# Antibody Fv against a Caldisphaera lagunensis glycosyltransferase family A protein

Target sequence: MNNQFISVIVTAHNRKKYLPYALQSLEKQTLDKDKFEVIVVKNFEDQLSDKIIERNNWKNIVTEENNTLGEKLSLGIDESKGDIITFLEDDTYKPERLMYIYKSFQKIKT

Starting Fv, with each chain numbered sequentially: VH: DVQLQESGPSLVKPSQTLSLTCSVTGDSIENKLWSWIRKFPGNRLEYMGYVFYEDLILYNPSLKSRISITRDTSKNQYYLDLNSVTTEDTATYYCANEVEGYWGQGTLVTVSA VL: DIVLTQSPATLSVTPGNSVSLSCRASQSVNKELHWYQQKSHESPRLLIKFATTLQSGIPSRFSGSGSGTDFTLSINSVETEDFGMYFCQQERKDPDTFGGGTKLEIK

Modelled complex:
């Protein structure tokens, strides 16, 4: 059972220089990296973001430029393995964000 | 409140290294993207490169063998080194965070014997 | 590299008239195109982000349009303070590139 595993779906549309900040915030999470995965779905190429994605072994999906938000979300969800799915677009997570989500679901189970 | 200020020599001889400092006040440089951009005589602008946290960098391929962008978070400064300059490197150099819309006032560097 | 071609190179206008400045990309930049103004002895000032988004503090007489490869900066009723250089910049594909600029000058 992988009910304590979190999939973070990061969608990025046309705002290339904003994505590295979102990815940085996920690298800085206090939750152990074996408790979550990151799936990035973007409609652009970006070398800086690709370096961050690659060094973390995160998933990187590049779509057509006219891909919709709903299509991006669907692609991300299809690739996800977590029982918990959370979303990030054009924003950052506080370092404790994923830890709080993780602990909240453990508390419910116990 | 955020201000960027370029500093360094205004005259550099050919074959030397051009070295500039960008001093940032009003915000920390640690977790933001910081760039160097130059404007040549004749108003042509060139994006030189940027640095992000943990030495994540991107250089313009046209400069890759000559350019180095580094930072010192304890001084809240980031730097440009351009090696082996020629007169073609004469330009006004700007430091910037263009994502948030902050630019320095620019510094003219002349490369001349 | 993506080449941005701005036209015309120089645009002479009488204050009060309206103008349009063109930026054409060598390949699609979607909406990742920005417009800057640069007056003599000043740093560039961001006017428009993402083709159409007017930046805070920029007069409403400025507007942007276009997507893909063809972009326009429009200035409705040009004022004397608007004279200077205008540049487009793309950030869809590394390295970022700039157009050659349009000089807006008094007729």
């Amino acid at each position: 059972m992988n009910n304590q595993f979190i999939s973070v779906i990061v969608t990025a549309h046309n705002r290339k220089k904003y994505l590295p900040y979102a990815l940085q915030s996920l690298e800085k999470q206090t939750l152990d990296k074996d408790k979550f995965e990151v799936i990035v779905v973007k409609n652009f190429e970006d070398q800086l973001s690709d370096k961050i994605i690659e060094r973390n072994n995160w998933k990187n999906i590049v779509t057509e430029e006219n891909n919709t938000l709903g299509e991006k979300l669907s692609l991300g969800i299809d690739e996800s393995k977590g029982d918990i799915i959370t979303f990030l677009e054009d924003d950052t997570y506080k370092p404790e964000r994923l830890m709080y989500i993780y602990k909240s679901f453990q508390k419910i189970k116990t | 409140d955020v201000q960027l200020q370029e500093s360094g020599p205004s005259l550099v001889k050919p074959s030397q290294t051009l070295s500039l400092t960008c001093s940032v006040t009003g915000d920390s440089i640690e977790n933001k993207l910081w760039s160097w951009i130059r404007k040549f005589p004749g108003n042509r602008l060139e994006y030189m490169g940027y640095v992000f946290y943990e030495d994540l960098i991107l250089y313009n391929p046209s400069l890759k063998s000559r350019i180095s962008i580094t930072r010192d978070t304890s001084k809240n400064q980031y730097y440009l080194d351009l090696n082996s300059v020629t007169t073609e490197d004469t330009a006004t150099y700007y430091c910037a965070n263009e994502v948030e819309g902050y630019w320095g006032q620019g510094t003219l560097v002349t490369v001349s014997a | 590299d993506i080449v941005l071609t701005q036209s015309p190179a120089t645009l002479s206008v009488t204050p009060g008239n309206s103008v349009s400045l063109s930026c054409r990309a060598s390949q699609s930049v979607n909406k990742e195109l920005h417009w800057y103004q640069q007056k003599s002895h000043e740093s560039p000032r961001l006017l428009i982000k993402f083709a159409t988004t007017l930046q805070s503090g920029i007069p409403s007489r400025f507007s942007g349009s276009g997507s893909g490869t063809d972009f326009t900066l429009s200035i409705n009723s040009v004022e004397t303070e608007d004279f200077g250089m205008y540049f487009c910049q793309q950030e869809r594909k590394d390295p970022d590139t700039f157009g050659g600029g349009t000089k807006l000058e008094i007729k």

All structures and binding effects here are computed predictions that experiments would have to confirm.

## The CDR-L1 loop

The first candidate carries light K31D, replacing a lysine that has no steady contact with the target. The mutation is predicted to stabilize the complex, and the candidate becomes the template. The aspartate forms a salt bridge with target R15. A hydrogen bond from light K49 to target Y18 is lost, but placing an opposite charge beside the arginine probably outweighs it.

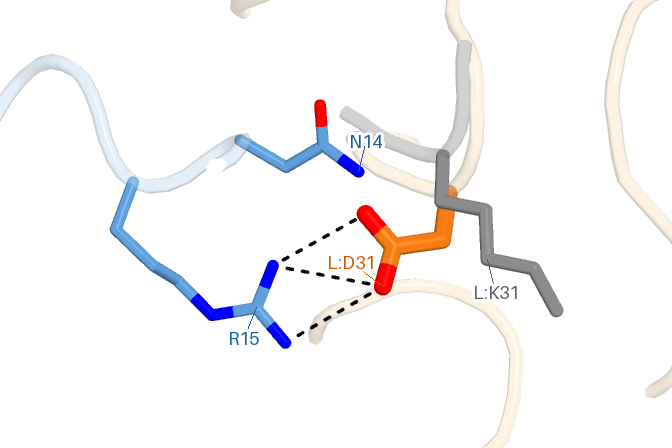
Light K31D with target N14 and R15, showing the old side chain in gray, the new one in orange and target residues in blue. In every panel, a dashed line is a polar contact in that particular model; only those that persist from model to model count as bonds in the text.

Light E32N changes a glutamate that rests against target N14. The candidate ranks about level with the template and is not kept. The asparagine holds that contact and adds a hydrogen bond to the N14 backbone, which evidently brings little by itself.

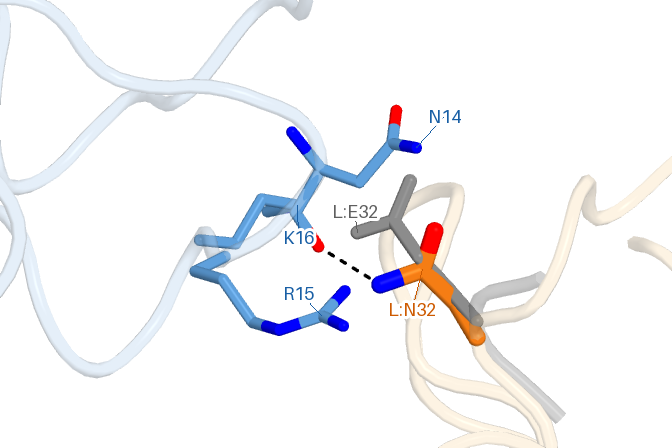
Light E32N with target N14, R15 and K16.

## CDR-H2 and the CDR3 loops

In heavy Y50F+Y53K+L58R, the original heavy Y50 touches target L48 and heavy L58 touches target Q47, while heavy Y53 lies against target Q24 and hydrogen-bonds to target E27 and R55. The modelled interface deteriorates sharply. The phenylalanine keeps its contact and the arginine pairs with target D46, but the lysine retains only the Q24 contact. Heavy I57 also loses its backbone hydrogen bond to target K51. A positive charge near target R55 is a plausible cause, though the mutations are not tested separately.

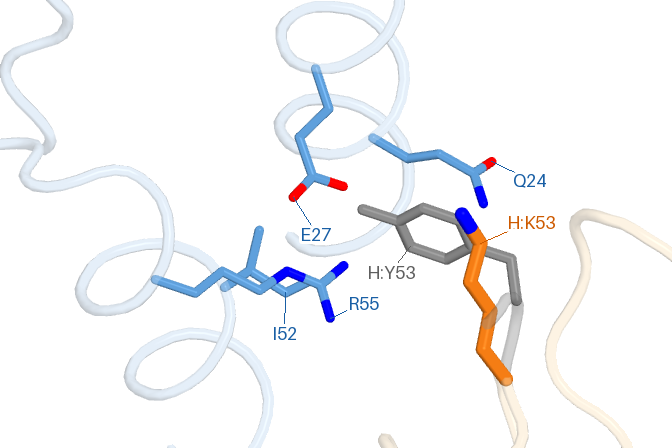
Heavy Y53K with target Q24, E27, I52 and R55.

Heavy F52T joins light D31H+E91D in the next candidate. Heavy F52 sits among target P20, Y21, Q24 and L48, and the two light-chain acids form salt bridges with target R15 and K17, respectively. It ranks far lower. No reliable binding arrangement emerges, so there are no new contacts to read. Losing the large hydrophobic ring and the acid beside R15 may both contribute.

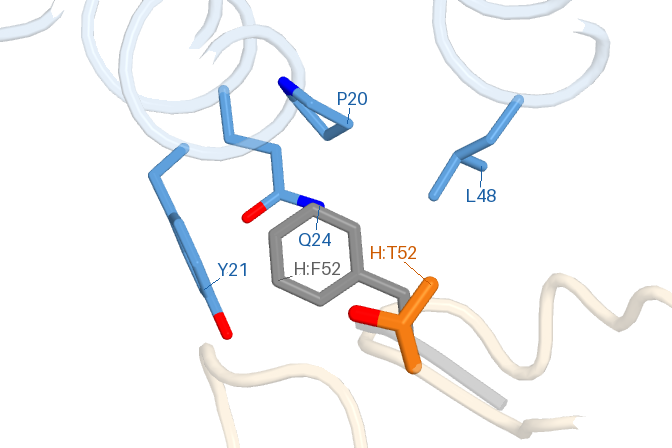
Heavy F52T with target P20, Y21, Q24 and L48.

Another candidate combines heavy N97Y with light R92Y+D94N. Heavy N97 only grazes target Y21. Light R92 hydrogen-bonds to target N14 and the N43 backbone and leans on target F44, while light D94 pairs with target K16 but lies near the like-charged D46. The set is predicted to destabilize the complex severely. The model again cannot place the antibody with confidence, leaving the cause uncertain, although the arginine has the most varied contacts to lose.

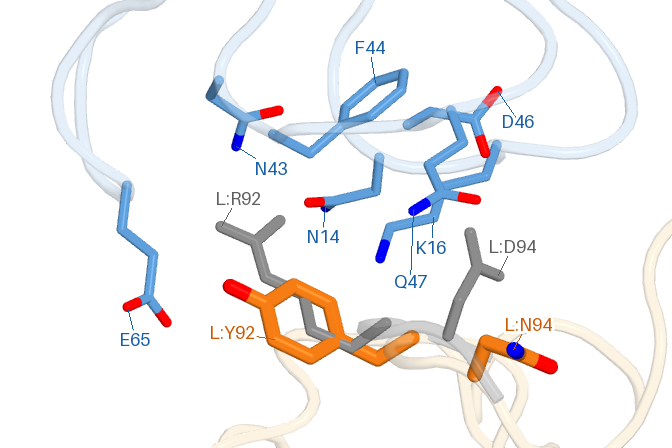
Light R92Y+D94N with target N14, K16, N43, F44, D46, Q47 and E65.

## CDR-L1 and its neighbors, and CDR-H1

Light N30S+E32N+E91D alters three polar residues. Light N30 hydrogen-bonds to target N14 and touches target E65, light E32 rests on N14, and light E91 forms a salt bridge with target K17. The modelled interface improves, making this the new template.

The serine keeps the bond to N14, and the asparagine binds its backbone. The shorter acid at light 91 gives up its salt bridge. Nearby, light D31 settles against N14, light K49 regains its bond to target Y18, and the backbone of light R92 bonds to target K16. Since light E32N alone makes little difference, the gain presumably involves the other mutations or the combination, perhaps because shorter side chains let the loops fit closer.

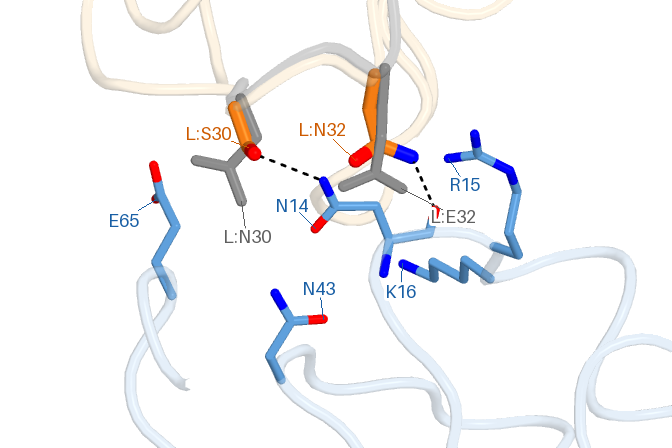
Light N30S+E32N with target N14, R15, K16, N43 and E65.

Light S28V+D31H+N32S replaces a serine hydrogen-bonded to target E65, the aspartate that engages target N14 and R15, and the asparagine lying along N14. This candidate ranks lower. Valine cannot hydrogen-bond through its side chain, histidine barely reaches N14, and the new serine keeps only the bond to the N14 backbone. Light S30 also switches its hydrogen bond from N14 to E65. The thinner polar network, including the lost salt bridge, probably explains the drop.

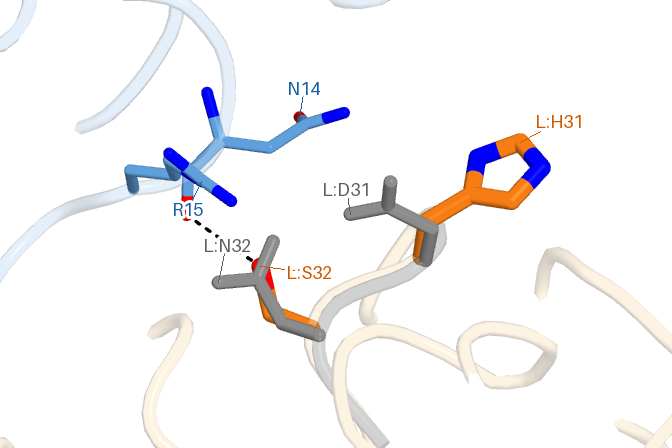
Light D31H+N32S with target N14 and R15.

Heavy N31G removes a CDR-H1 side chain that lies against target Q24 and hydrogen-bonds to it and to target K28. Predicted stability is essentially unchanged, and the template stays. Glycine only brushes target Y21 and Q24, while heavy F52 gains contact with target I52. The asparagine's bonds appear dispensable, perhaps because water can replace them.

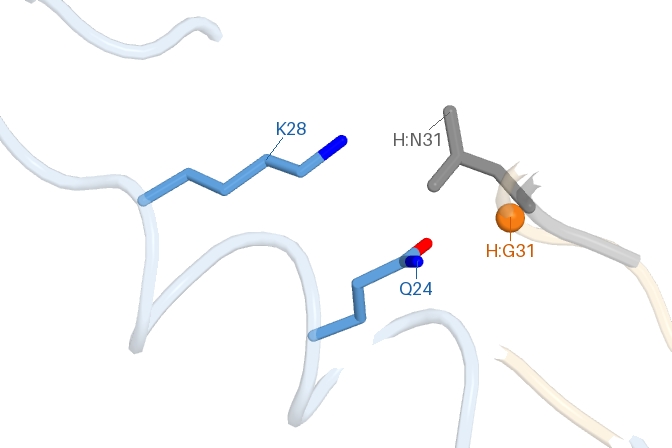
Heavy N31G with target Q24 and K28.

Light S28D returns to the serine that hydrogen-bonds to target E65. On its own, this mutation is predicted to destabilize the complex. The bond disappears and two negative charges now sit close together. Along with the earlier valine, this suggests that the position suits a neutral hydrogen-bond donor.

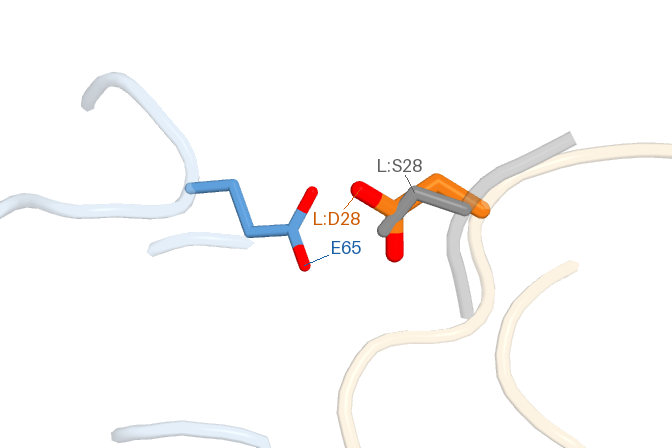
Light S28D with target E65.

## The helical face and the CDR-L3 loop

Heavy Y50L+F52W with light F50R changes three aromatic residues. Heavy Y50 touches target L48, heavy F52 lies among target P20, Y21, Q24 and L48, and light F50 covers target R15 and Y18. The modelled interface deteriorates. Leucine maintains its contact, and tryptophan trades L48 for target I52. The arginine brings a positive charge next to R15 and no longer touches Y18, which heavy V99 also leaves. Repulsion and poorer coverage of Y18 are likely costs, so the tryptophan is not necessarily at fault.

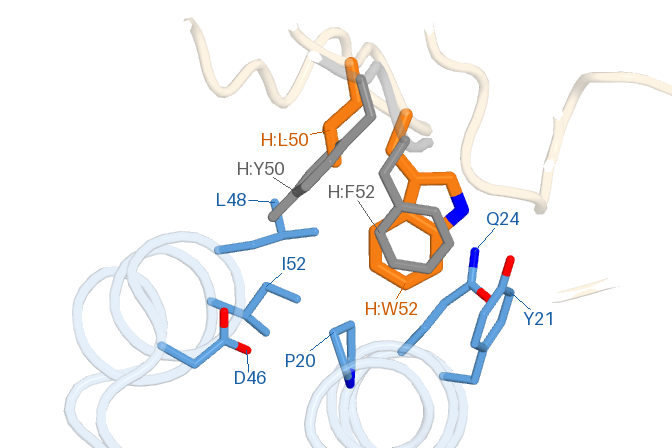
Heavy Y50L+F52W with target P20, Y21, Q24, D46, L48 and I52.

Light D94Y replaces the aspartate that pairs with target K16 while sitting near target D46. The candidate ranks neither clearly higher nor lower, and is set aside. Tyrosine makes only slight contact with K16. An attraction and a repulsion vanish together, and they may roughly cancel.

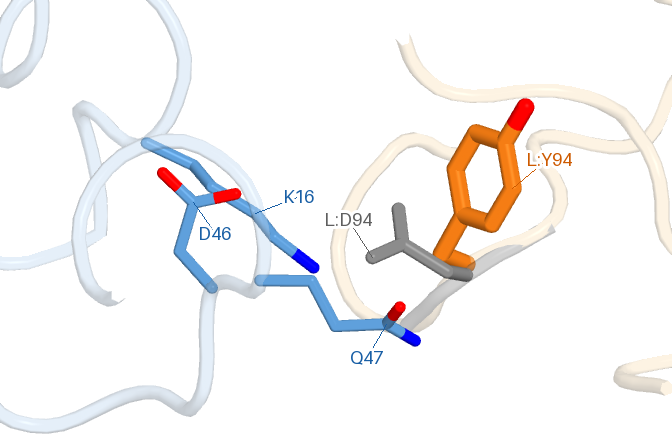
Light D94Y with target K16, D46 and Q47.

In heavy Y53R+L56Y+L58F, the starting points are the tyrosine bonded to target E27 and R55, heavy L56 against target L48, K51, I52 and R55, and heavy L58 against target Q47. The result ranks far lower. Heavy Y56 covers the same residues as the leucine, but heavy F58 finds no steady partner. The arginine pairs with E27 while approaching the like-charged R55, whose salt bridge shifts from heavy E54 to heavy D55. As with lysine, a positive charge at heavy 53 may be unfavorable, though the added bulk nearby could also matter.

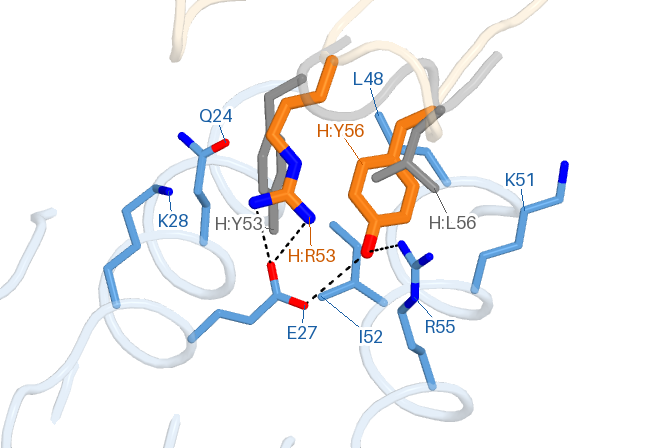
Heavy Y53R+L56Y with target Q24, E27, K28, L48, K51, I52 and R55.

Heavy N31G+Y53E comes with light N32Q. Before mutation, heavy N31 bonds to target Q24 and K28, heavy Y53 touches Q24 and bonds to target E27 and R55, and light N32 rests on target N14 and binds its backbone. The combination is predicted to stabilize the complex and becomes the template.

Glycine again makes little contact, and glutamine reproduces the contacts of light N32. Heavy E53 takes over both the salt bridge to R55 and the proximity to E27 from heavy E54, while heavy I57 loses its backbone bond to target K51. A better-placed acid may be responsible, but the contacts show no obvious net gain and neither heavy Y53E nor light N32Q is tested alone.

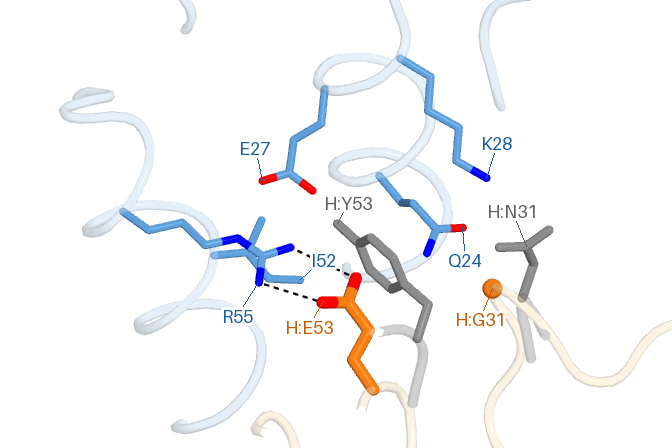
Heavy N31G+Y53E with target Q24, E27, K28, I52 and R55.

## Around the target's N14 and E65 loops

Heavy E53D with light S30N+Q32E shortens the acid paired with target R55 and changes two residues that hydrogen-bond to target N14. The modelled interface deteriorates markedly. The aspartate keeps the salt bridge, light N30 bonds to both N14 and target E65, and light E32 bonds to the target K16 backbone instead of that of N14. However, light D31 loses its hold on N14, and light K49 its bond to target Y18. Both contacts were also absent when light N30 and E32 last accompanied D31, so this pair may seat the loop less well.

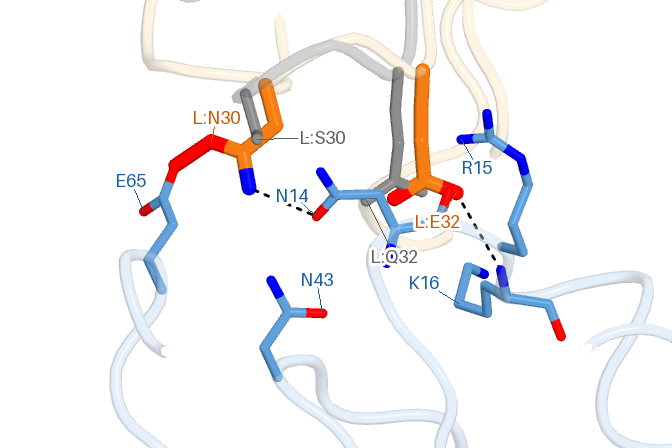
Light S30N+Q32E with target N14, R15, K16, N43 and E65.

Heavy V99L is paired with light S30Q+D31K. The valine touches target K17 and Y18, the serine contacts target N14 and E65, and the aspartate engages target N14 and R15. The candidate ranks lower. Leucine preserves the valine's contacts, and glutamine adds hydrogen bonds to target N66 and the E65 backbone, but lysine only skims N14. Losing the salt bridge to R15 is the likeliest cost, consistent with the first candidate.

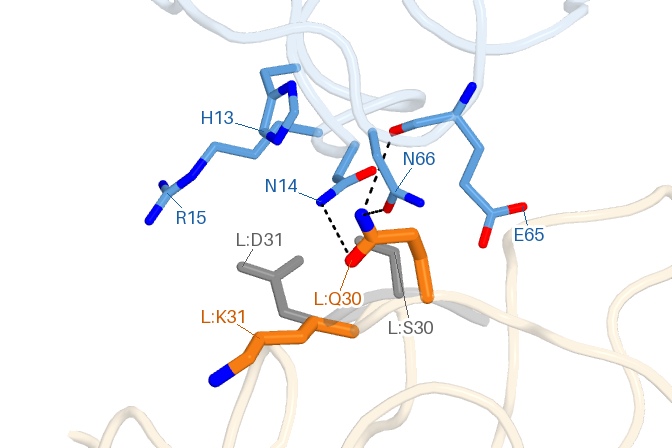
Light S30Q+D31K with target H13, N14, R15, E65 and N66.

Light R92Y is now tested alone. In this template the arginine forms a salt bridge with target E65, hydrogen-bonds to target N14 and the N43 backbone, and reaches target K16 through its own backbone. The mutation is predicted to destabilize the complex strongly. Tyrosine touches and hydrogen-bonds to E65 only, and light S30 and D31 lose close contacts too. Arginine probably anchors this region by combining positive charge with several hydrogen-bond donors, which may also account for the earlier candidate carrying this mutation.

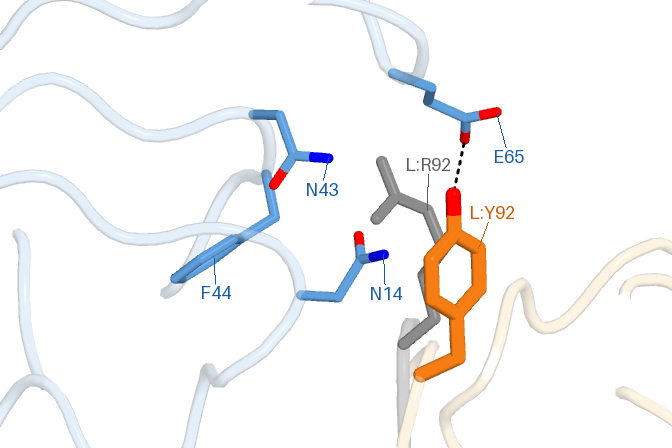
Light R92Y with target N14, N43, F44 and E65.

## The resulting design

The best design carries heavy N31G+Y53E and light N30S+K31D+E32Q+E91D. It ranks far higher than the starting Fv, and its interface is predicted with confidence.

Final sequence: VH: DVQLQESGPSLVKPSQTLSLTCSVTGDSIEGKLWSWIRKFPGNRLEYMGYVFEEDLILYNPSLKSRISITRDTSKNQYYLDLNSVTTEDTATYYCANEVEGYWGQGTLVTVSA VL: DIVLTQSPATLSVTPGNSVSLSCRASQSVSDQLHWYQQKSHESPRLLIKFATTLQSGIPSRFSGSGSGTDFTLSINSVETEDFGMYFCQQDRKDPDTFGGGTKLEIK

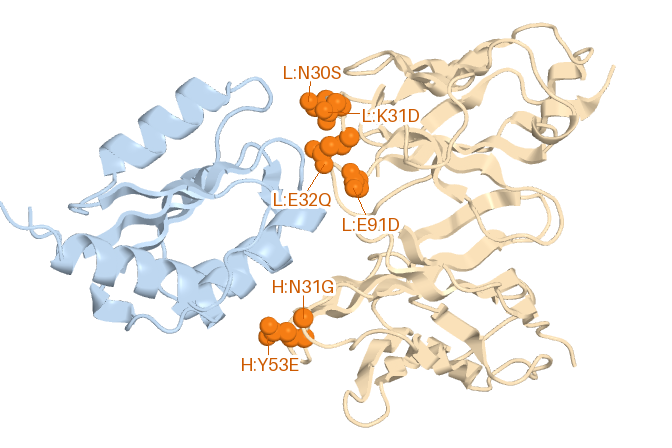
The final complex, with the target in pale blue, the antibody in pale orange and side chains that differ from the start as orange spheres.

## What this target wants from a binder

The predictions most clearly favor arginine at light 92, reaching target N14, N43 and E65, and aspartate at light 31 opposite target R15. Around these they favor serine at light 28 and, on evidence from combined mutations, serine at light 30 and a neutral amide at light 32.

On the target's helices, the best model uses heavy F52, Y50 and L56 to cover the patch around target P20, Y21, L48 and I52, with light F50 and heavy V99 over target Y18. Heavy E53 pairs with target R55, and heavy E98 and light D96 with target K17, although those two acids are never varied. Heavy 31 and light 94 appear tolerant of the substitutions tried.

The predictions argue against an acid at light 28 and tyrosine at light 92. Less directly, they disfavor positive charge at light 31, light 50 or heavy 53, all near target arginines, and a small polar residue in place of heavy F52.